Designing a minibinder against a putative quinol monooxygenase

The target is a putative quinol monooxygenase from Sphingomonadaceae, possibly a single domain of the protein.

Target sequence: MTNTLFGFAKIVPKSEHFTDAQDAILAIVEETRAEPGCIEFTVLADADQGHLFLFEEWQDEAALKEHHAKPYTKAVMDNYDNWLAEPLRFETMTKLM

Starting binder, 85 residues: SERESELMSAMLAGVREAIKDVPVGDASVILRAVVKMAREAAESDDPEAVAKKYLDEIRSQVKVSDEILERIRELVADFVRKAQQ

This is the structural model for those sequences.
């Protein structure tokens, strides 16, 4: 087993909470990138649609699980019920090339 | 395995410290290459040749000092020794 684990998130805030979601996610970028198993953690915005995306790469599934257990990650996700217009979509993926 | 995952995490913590001043995009390139280097080296009859291959690849893709590359080599070699115990 030699491949890293890729993660993709689609985050669709209510229009009045876009900035709240964006700021909260951006606030944890440095801590997330400092996690030993974090290879990449990139936040993308489609400002026209008011959508946020996360593109992530982790050494393995255990590293991703540890990330989701971090207090700072939980603090962001605890707000999603209030902020999001639809449920968080998160998928693990395989890199094809 | 859980043990290999813990060993990898410890190695990457060392790598991350060594490259703390490297720009974020370049850091991801290095970290990705190091995971592959460590895993391939641990399964190779010639881990030093594998390490050379990946260190040359890193040097071709990002601007990093020879000191950083040597530290990475040491950390990966340590991972390989422990993974083979």
């Amino acid at each position: 087993m030699t491949n890293t684990l890729f993660g993709f998130a689609k985050i669709v805030p209510k229009s009045e909470h876009f900035t709240d979601a964006q700021d909260a996610i951006l606030a944890i970028v440095e801590e997330t990138r400092a996690e030993p198993g974090c290879i990449e953690f990139t936040v993308l915005a489609d400002a026209d649609q008011g959508h946020l995306f996360l593109f992530e790469e982790w050494q393995d599934e255990a590293a991703l699980k540890e990330h989701h257990a971090k207090p700072y990650t939980k603090a962001v996700m605890d707000n999603y019920d209030n902020w999001l217009a639809e449920p968080l979509r998160f998928e693990t993926m395989t890199k094809l090339m | 395995s859980e043990r290999e995952s813990e060993l990898m995490s410890a190695m990457l913590a060392g790598v991350r410290e060594a490259i703390k001043d490297v720009p974020v995009g370049d850091a991801s390139v290095i970290l990705r290459a190091v995971v592959k280097m460590a895993r391939e080296a641990a399964e190779s009859d010639d881990p030093e040749a594998v390490a050379k291959k990946y260190l040359d690849e890193i040097r071709s893709q990002v601007k990093v000092s020879d000191e950083i590359l040597e530290r990475i080599r040491e950390l990966v070699a340590d991972f390989v020794r422990k993974a083979q115990q």

The site centres on target residues R33 to F41, which run from a helix through a loop into a strand. It also includes the target's N-terminus and a patch around its E57, Q59 and D60. The binder meets this surface with helices 1 and 2.

Every structure here, like every gain or loss in binding, is a computed estimate rather than a measurement. Each design adds mutations to the parent sequence, meaning the best one so far, and is compared with it. Residues belong to the binder unless identified as the target's.

1. Q: What happens with S5H and L12H in helix 1 and R32M in helix 2?

A: The design is predicted to bind far more weakly and cannot be placed reliably on the target. In the parent, S5 hydrogen-bonds to target Q59 and D60, L12 rests against target P36 and Q59, and R32 forms salt bridges with target E40 and E57. Uncharged methionine cannot keep those bridges, though any of the mutations could contribute.

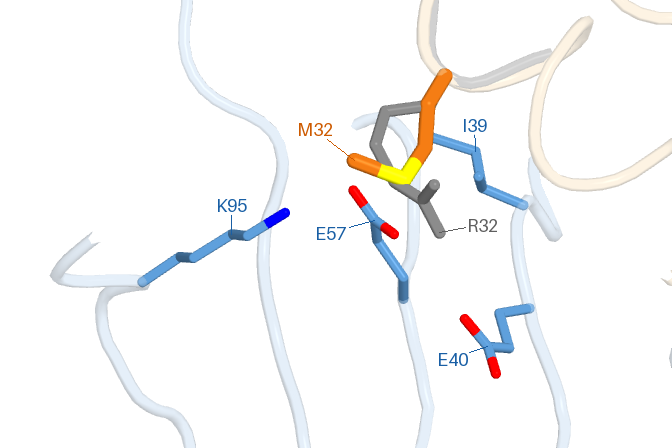
R32M overlaid on the parent's pose, with the old side chain gray, the new one orange, and target I39, E40, E57 and K95 blue. In every panel, a dashed line is a polar contact in that particular model; only those that persist from model to model count as bonds in the text.

2. Q: How do L12K and R16Q, both in helix 1, fare?

A: This pair is predicted to bind much worse, with no dependable model of the complex. The parent's R16 hydrogen-bonds to the backbone of target R33, E35 and C38. Glutamine may be too short to do the same, while lysine brings a charge to where L12 meets the target's nonpolar P36.

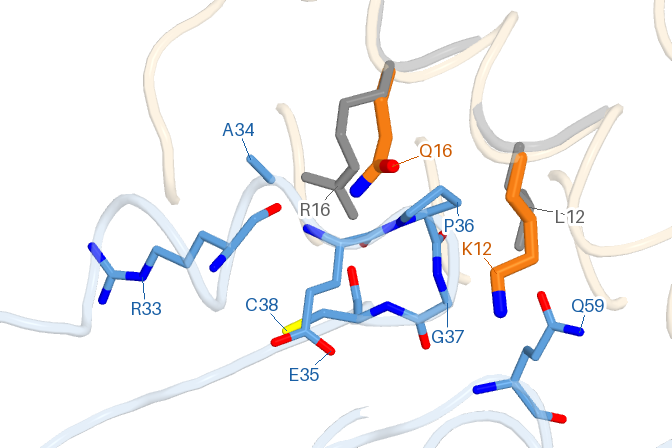
R16Q and L12K overlaid on the parent's pose, beside target R33 to C38 and Q59.

3. Q: What about R16W in helix 1, L31K in helix 2 and A83V in helix 4?

A: The design is predicted to bind more tightly and becomes the parent sequence. W16 gives up arginine's hydrogen bonds and lies against target R33 and A34. K31 keeps leucine's contact with target I39 and adds hydrogen bonds to the backbone of target E35, P36 and C38. Lysine's amino group suits backbone carbonyls, so it seems to take over the loop from R16. Position 83 makes no lasting contact, but no mutation is tested alone.

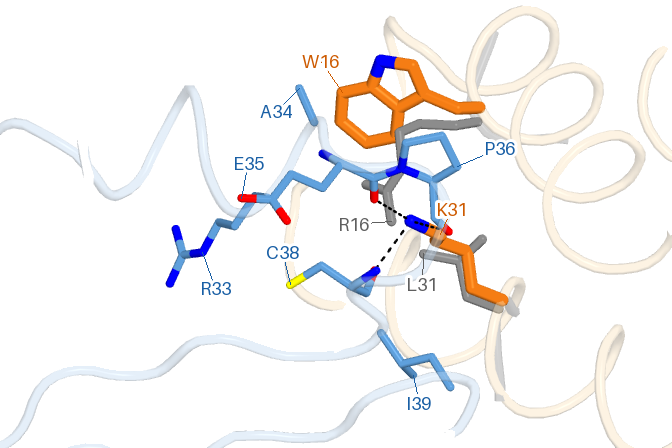
R16W and L31K beside target R33, A34, E35, P36, C38 and I39.

4. Q: What follows from S9R and A13E in helix 1, with E40Y in helix 2?

A: Much weaker binding is predicted, and the binder's placement is uncertain. In the parent, S9 and E40 only graze the target, whereas A13 sits against target P36. A larger, charged glutamate may fit poorly there.

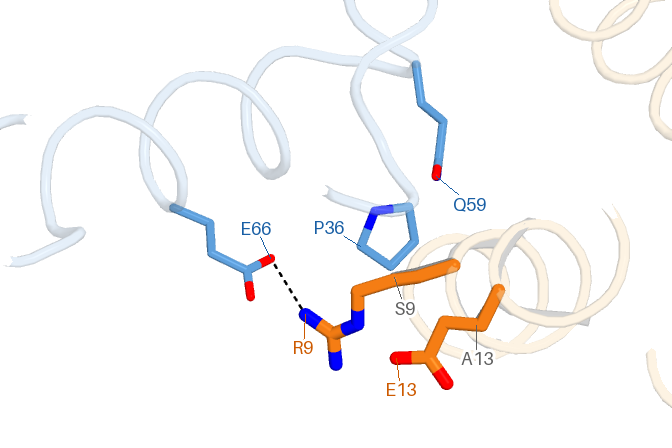
S9R and A13E near target P36, Q59 and E66.

5. Q: How does the binder respond to K31I and R39K in helix 2?

A: It is predicted to bind far worse, without a trustworthy bound structure. Isoleucine cannot supply K31's side-chain hydrogen bonds. The parent's R39 touches target T2 and bonds to the backbone of target N3 and Q59, a span that lysine's smaller tip may struggle to bridge.

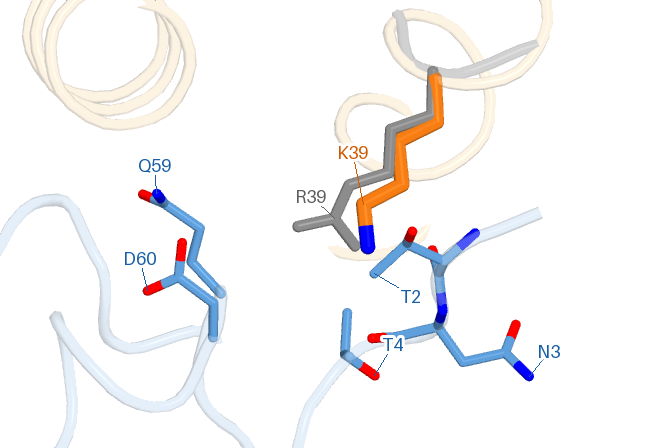
R39K overlaid on the parent's pose, near target T2, N3 and Q59.

6. Q: What do L12I in helix 1 and V35S in helix 2 do?

A: The design is predicted to bind much more weakly, and its contacts cannot be read with confidence. Isoleucine branches nearer the backbone than leucine, which may spoil the fit against target P36 and Q59. Serine offers less nonpolar surface than V35 presents to target T4.

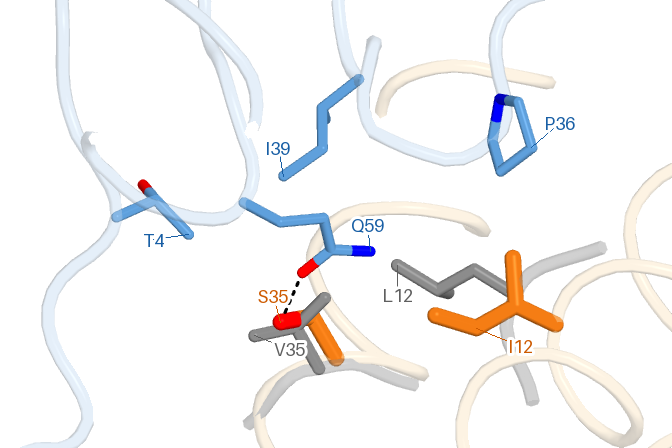
L12I and V35S with target T4, P36, I39 and Q59.

7. Q: What if helix 2 carries V24E, K31M and R39K?

A: Binding is predicted to be far worse, with no reliable arrangement of the partners. V24 lies against target R33, so glutamate might pair with that arginine, but any such benefit is outweighed. Methionine has roughly lysine's length without its amino group, and R39's backbone bonds are again at risk.

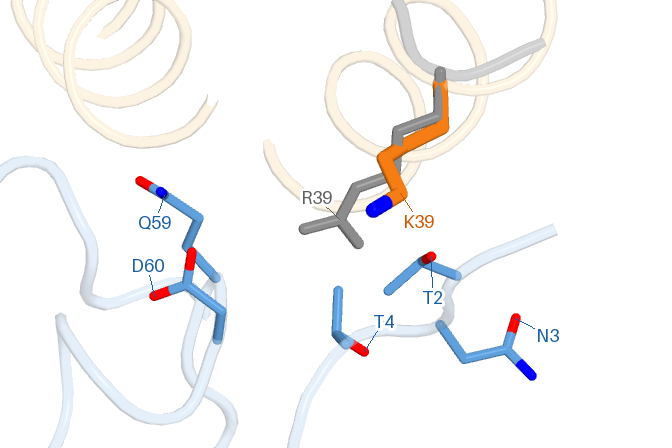
R39K superimposed on the parent's pose, beside target T2, N3 and Q59.

8. Q: How does L12Y in helix 1 combine with R39L and E40I in helix 2?

A: The combination is predicted to bind far more weakly, leaving the complex unresolved. Leucine cannot reproduce R39's side-chain hydrogen bonds, and tyrosine may crowd target P36 and Q59. The binder's E40 only brushes target M1, so it has little contact to lose.

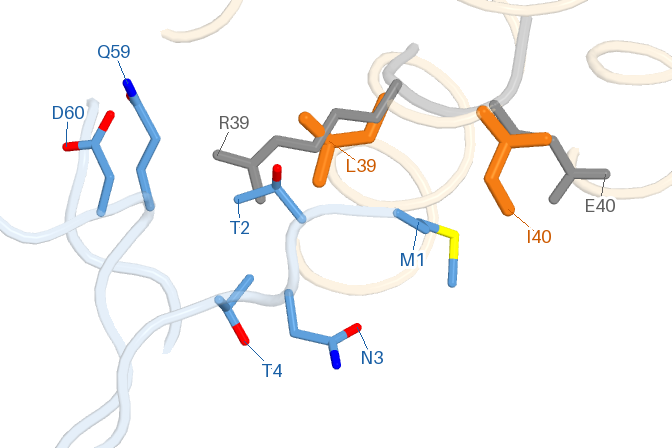
R39L and E40I overlaid on the parent's pose, near target M1 to T4 and Q59.

9. Q: What comes of V22L in a loop and D78E in helix 4?

A: This design is predicted to bind better, and both mutations pass into the parent sequence. Neither position touches the target consistently, before or after, so the contacts do not explain the gain.

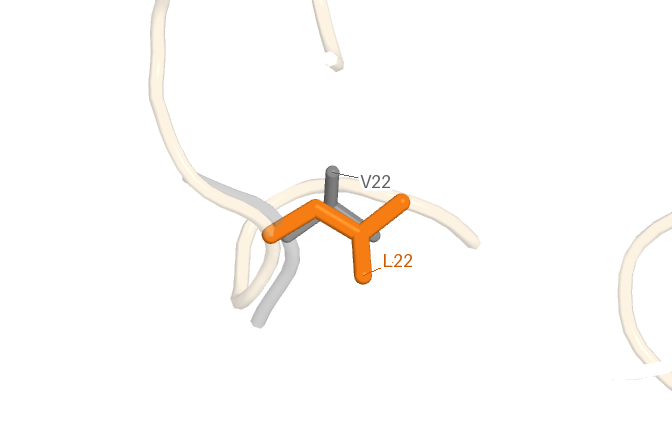
V22L, with no target residue near enough to draw.

10. Q: What about M8F and W16R in helix 1, plus K31I in helix 2?

A: The design is predicted to bind much worse and finds no convincing placement. It gives up W16's ring against target R33 and A34, removes K31's hydrogen-bonding tip, and replaces flexible M8 beside target Q59 with a rigid ring. Positions 16 and 31 now resemble the starting pair, but restoring arginine does not rescue this combination.

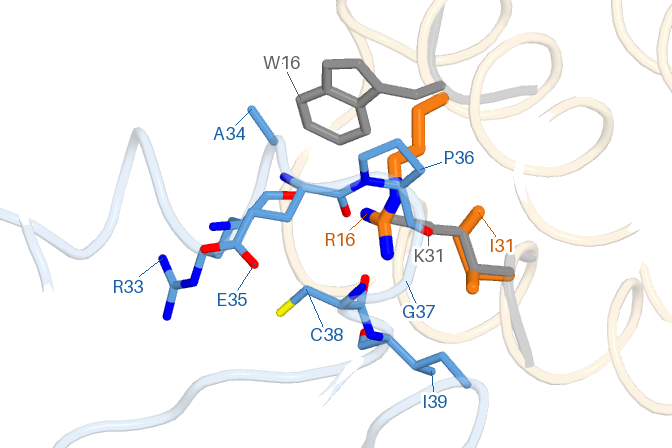
W16R and K31I overlaid on the parent's pose, along target R33 to I39.

11. Q: How do M8Q in helix 1 and S28K in helix 2 perform?

A: They give a design predicted to bind far more weakly. Q8 still touches target Q59. K28 gains a salt bridge with target E40, but S28's hydrogen bond to the backbone of target I39 disappears, as does K31's contact with that residue. The new charge pair apparently cannot make up for a disturbed fit, though M8Q may share the cost.

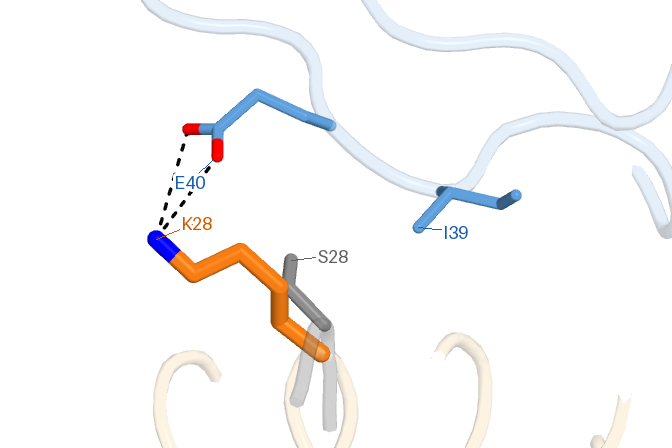
S28K beside target I39 and E40.

12. Q: What is the effect of L12H in helix 1 with R32I in helix 2?

A: The prediction is much weaker binding, with no dependable bound model. The parent's R32 lies against target I39 and E57 and pairs with the charges of target E40 and E57. Isoleucine leaves those acids without their partner, and polar histidine may replace L12 poorly.

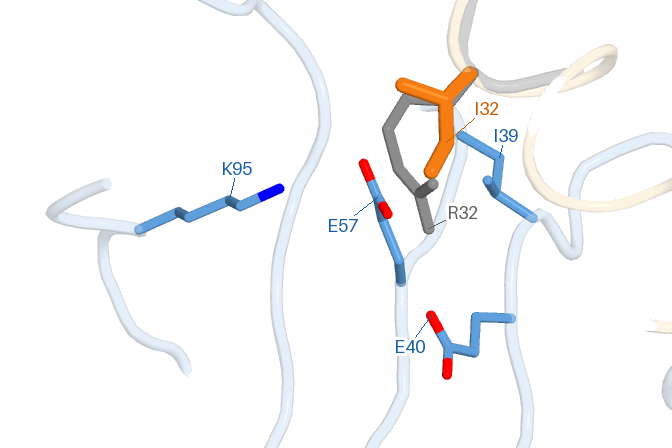
R32I overlaid on the parent's pose, among target I39, E40, E57 and K95.

13. Q: What if helix 2 swaps two basic residues, through K31R and R39K?

A: The design is predicted to bind far worse, and its position on the target is unclear. Both parent residues hydrogen-bond to target backbone. Since net charge is unchanged, side-chain length and shape probably matter at one or both positions.

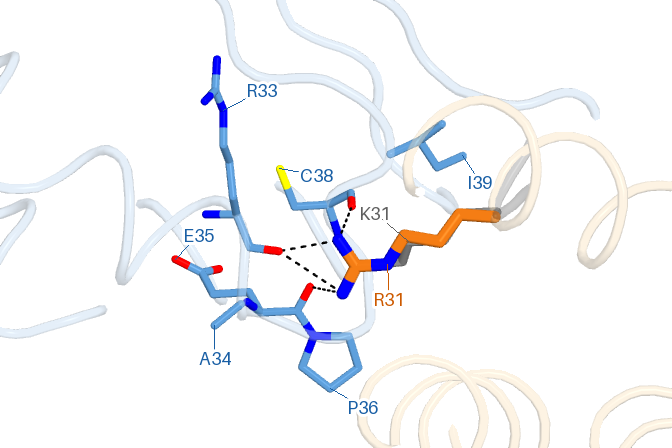
K31R near target E35, P36, C38 and I39.

14. Q: Where do M8H and L12W in helix 1 lead?

A: This design is predicted to bind much more weakly. H8 adds a hydrogen bond to target Q59, while W12 leaves that residue and lies on target P36 and G37. K31 and V35 gain contacts, but S5 loses its bonds to target Q59 and D60, and A13 parts from target P36. The bulky tryptophan may be displacing helix 1.

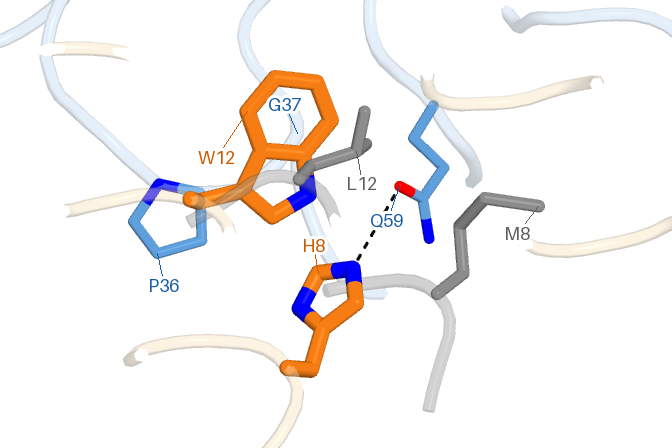
L12W and M8H with target P36, G37 and Q59.

15. Q: What happens when helix 1 takes S5N and S9H?

A: The result is predicted to bind much worse. Where serine made only glancing contact, H9 rests on target P36 and hydrogen-bonds to target E66. R39 also gains a bond to target T2. N5 keeps the backbone hydrogen bond with target Q59 but loses the bond to target D60, which may matter more than these additions.

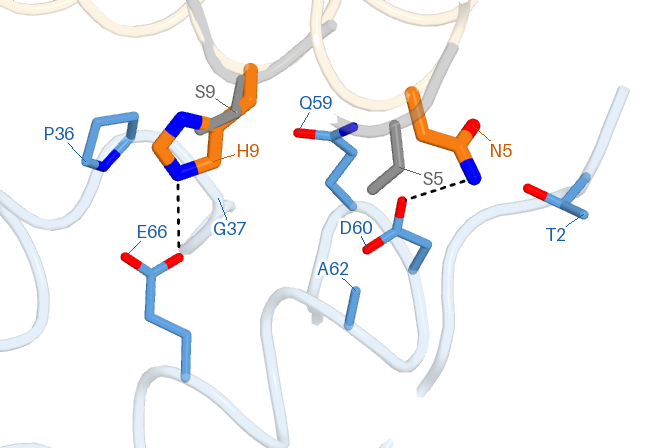
S5N and S9H near target P36, Q59, D60 and E66.

16. Q: How do V24Y and V29T in helix 2 fare?

A: The design is predicted to bind more tightly, and both mutations are kept. Y24 retains valine's contact with target R33, reaches target E40 and hydrogen-bonds to the backbone of target F41. Position 29 makes no persistent contact, so tyrosine's ring and hydroxyl are the likelier cause, although the mutations are not separated.

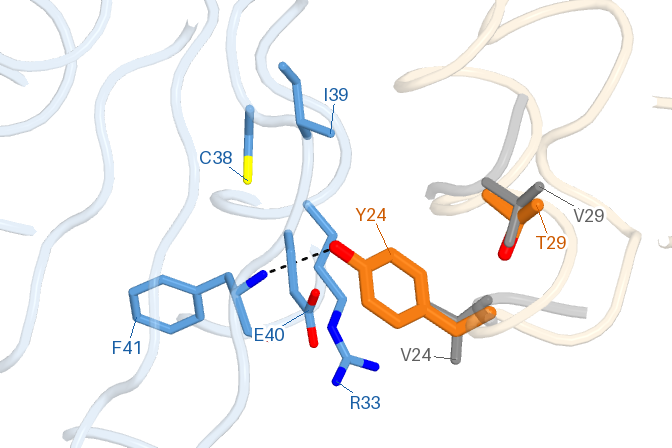
V24Y and V29T with target R33, E40 and F41.

Design 16 is the best overall and is predicted to bind far better than the starting binder. It carries R16W, V22L, V24Y, V29T, L31K, D78E and A83V, and its interface is modelled with confidence.

Final sequence: SERESELMSAMLAGVWEAIKDLPYGDASTIKRAVVKMAREAAESDDPEAVAKKYLDEIRSQVKVSDEILERIRELVAEFVRKVQQ

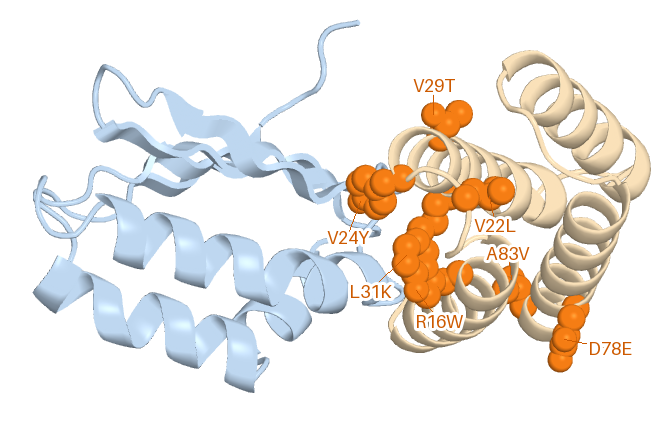
The final complex, with the target pale blue, the binder pale orange and side chains that differ from the start as orange spheres.

For this target, the predictions favor a binder that hydrogen-bonds to exposed backbone. On helix 2, that means lysine at 31 for the target's E35 to C38 loop, a small serine at 28 for target I39, tyrosine at 24 for target F41, and arginine at 39 between the target's N-terminus and its Q59. R32 supplies positive charge for target E40 and E57, while V35 offers nonpolar contact to target T4 and I39.

On helix 1, they favor serine at 5 near target D60, the nonpolar M8, L12 and A13 across target Q59 and P36, and tryptophan at 16 when K31 is present. They disfavor designs that replace L12, K31, R32 or R39, even with similar residues where those are tried, or that trade the hydrogen bonds of S5 or S28 for new contacts. Because every design changes several residues, these preferences are inferred from combinations.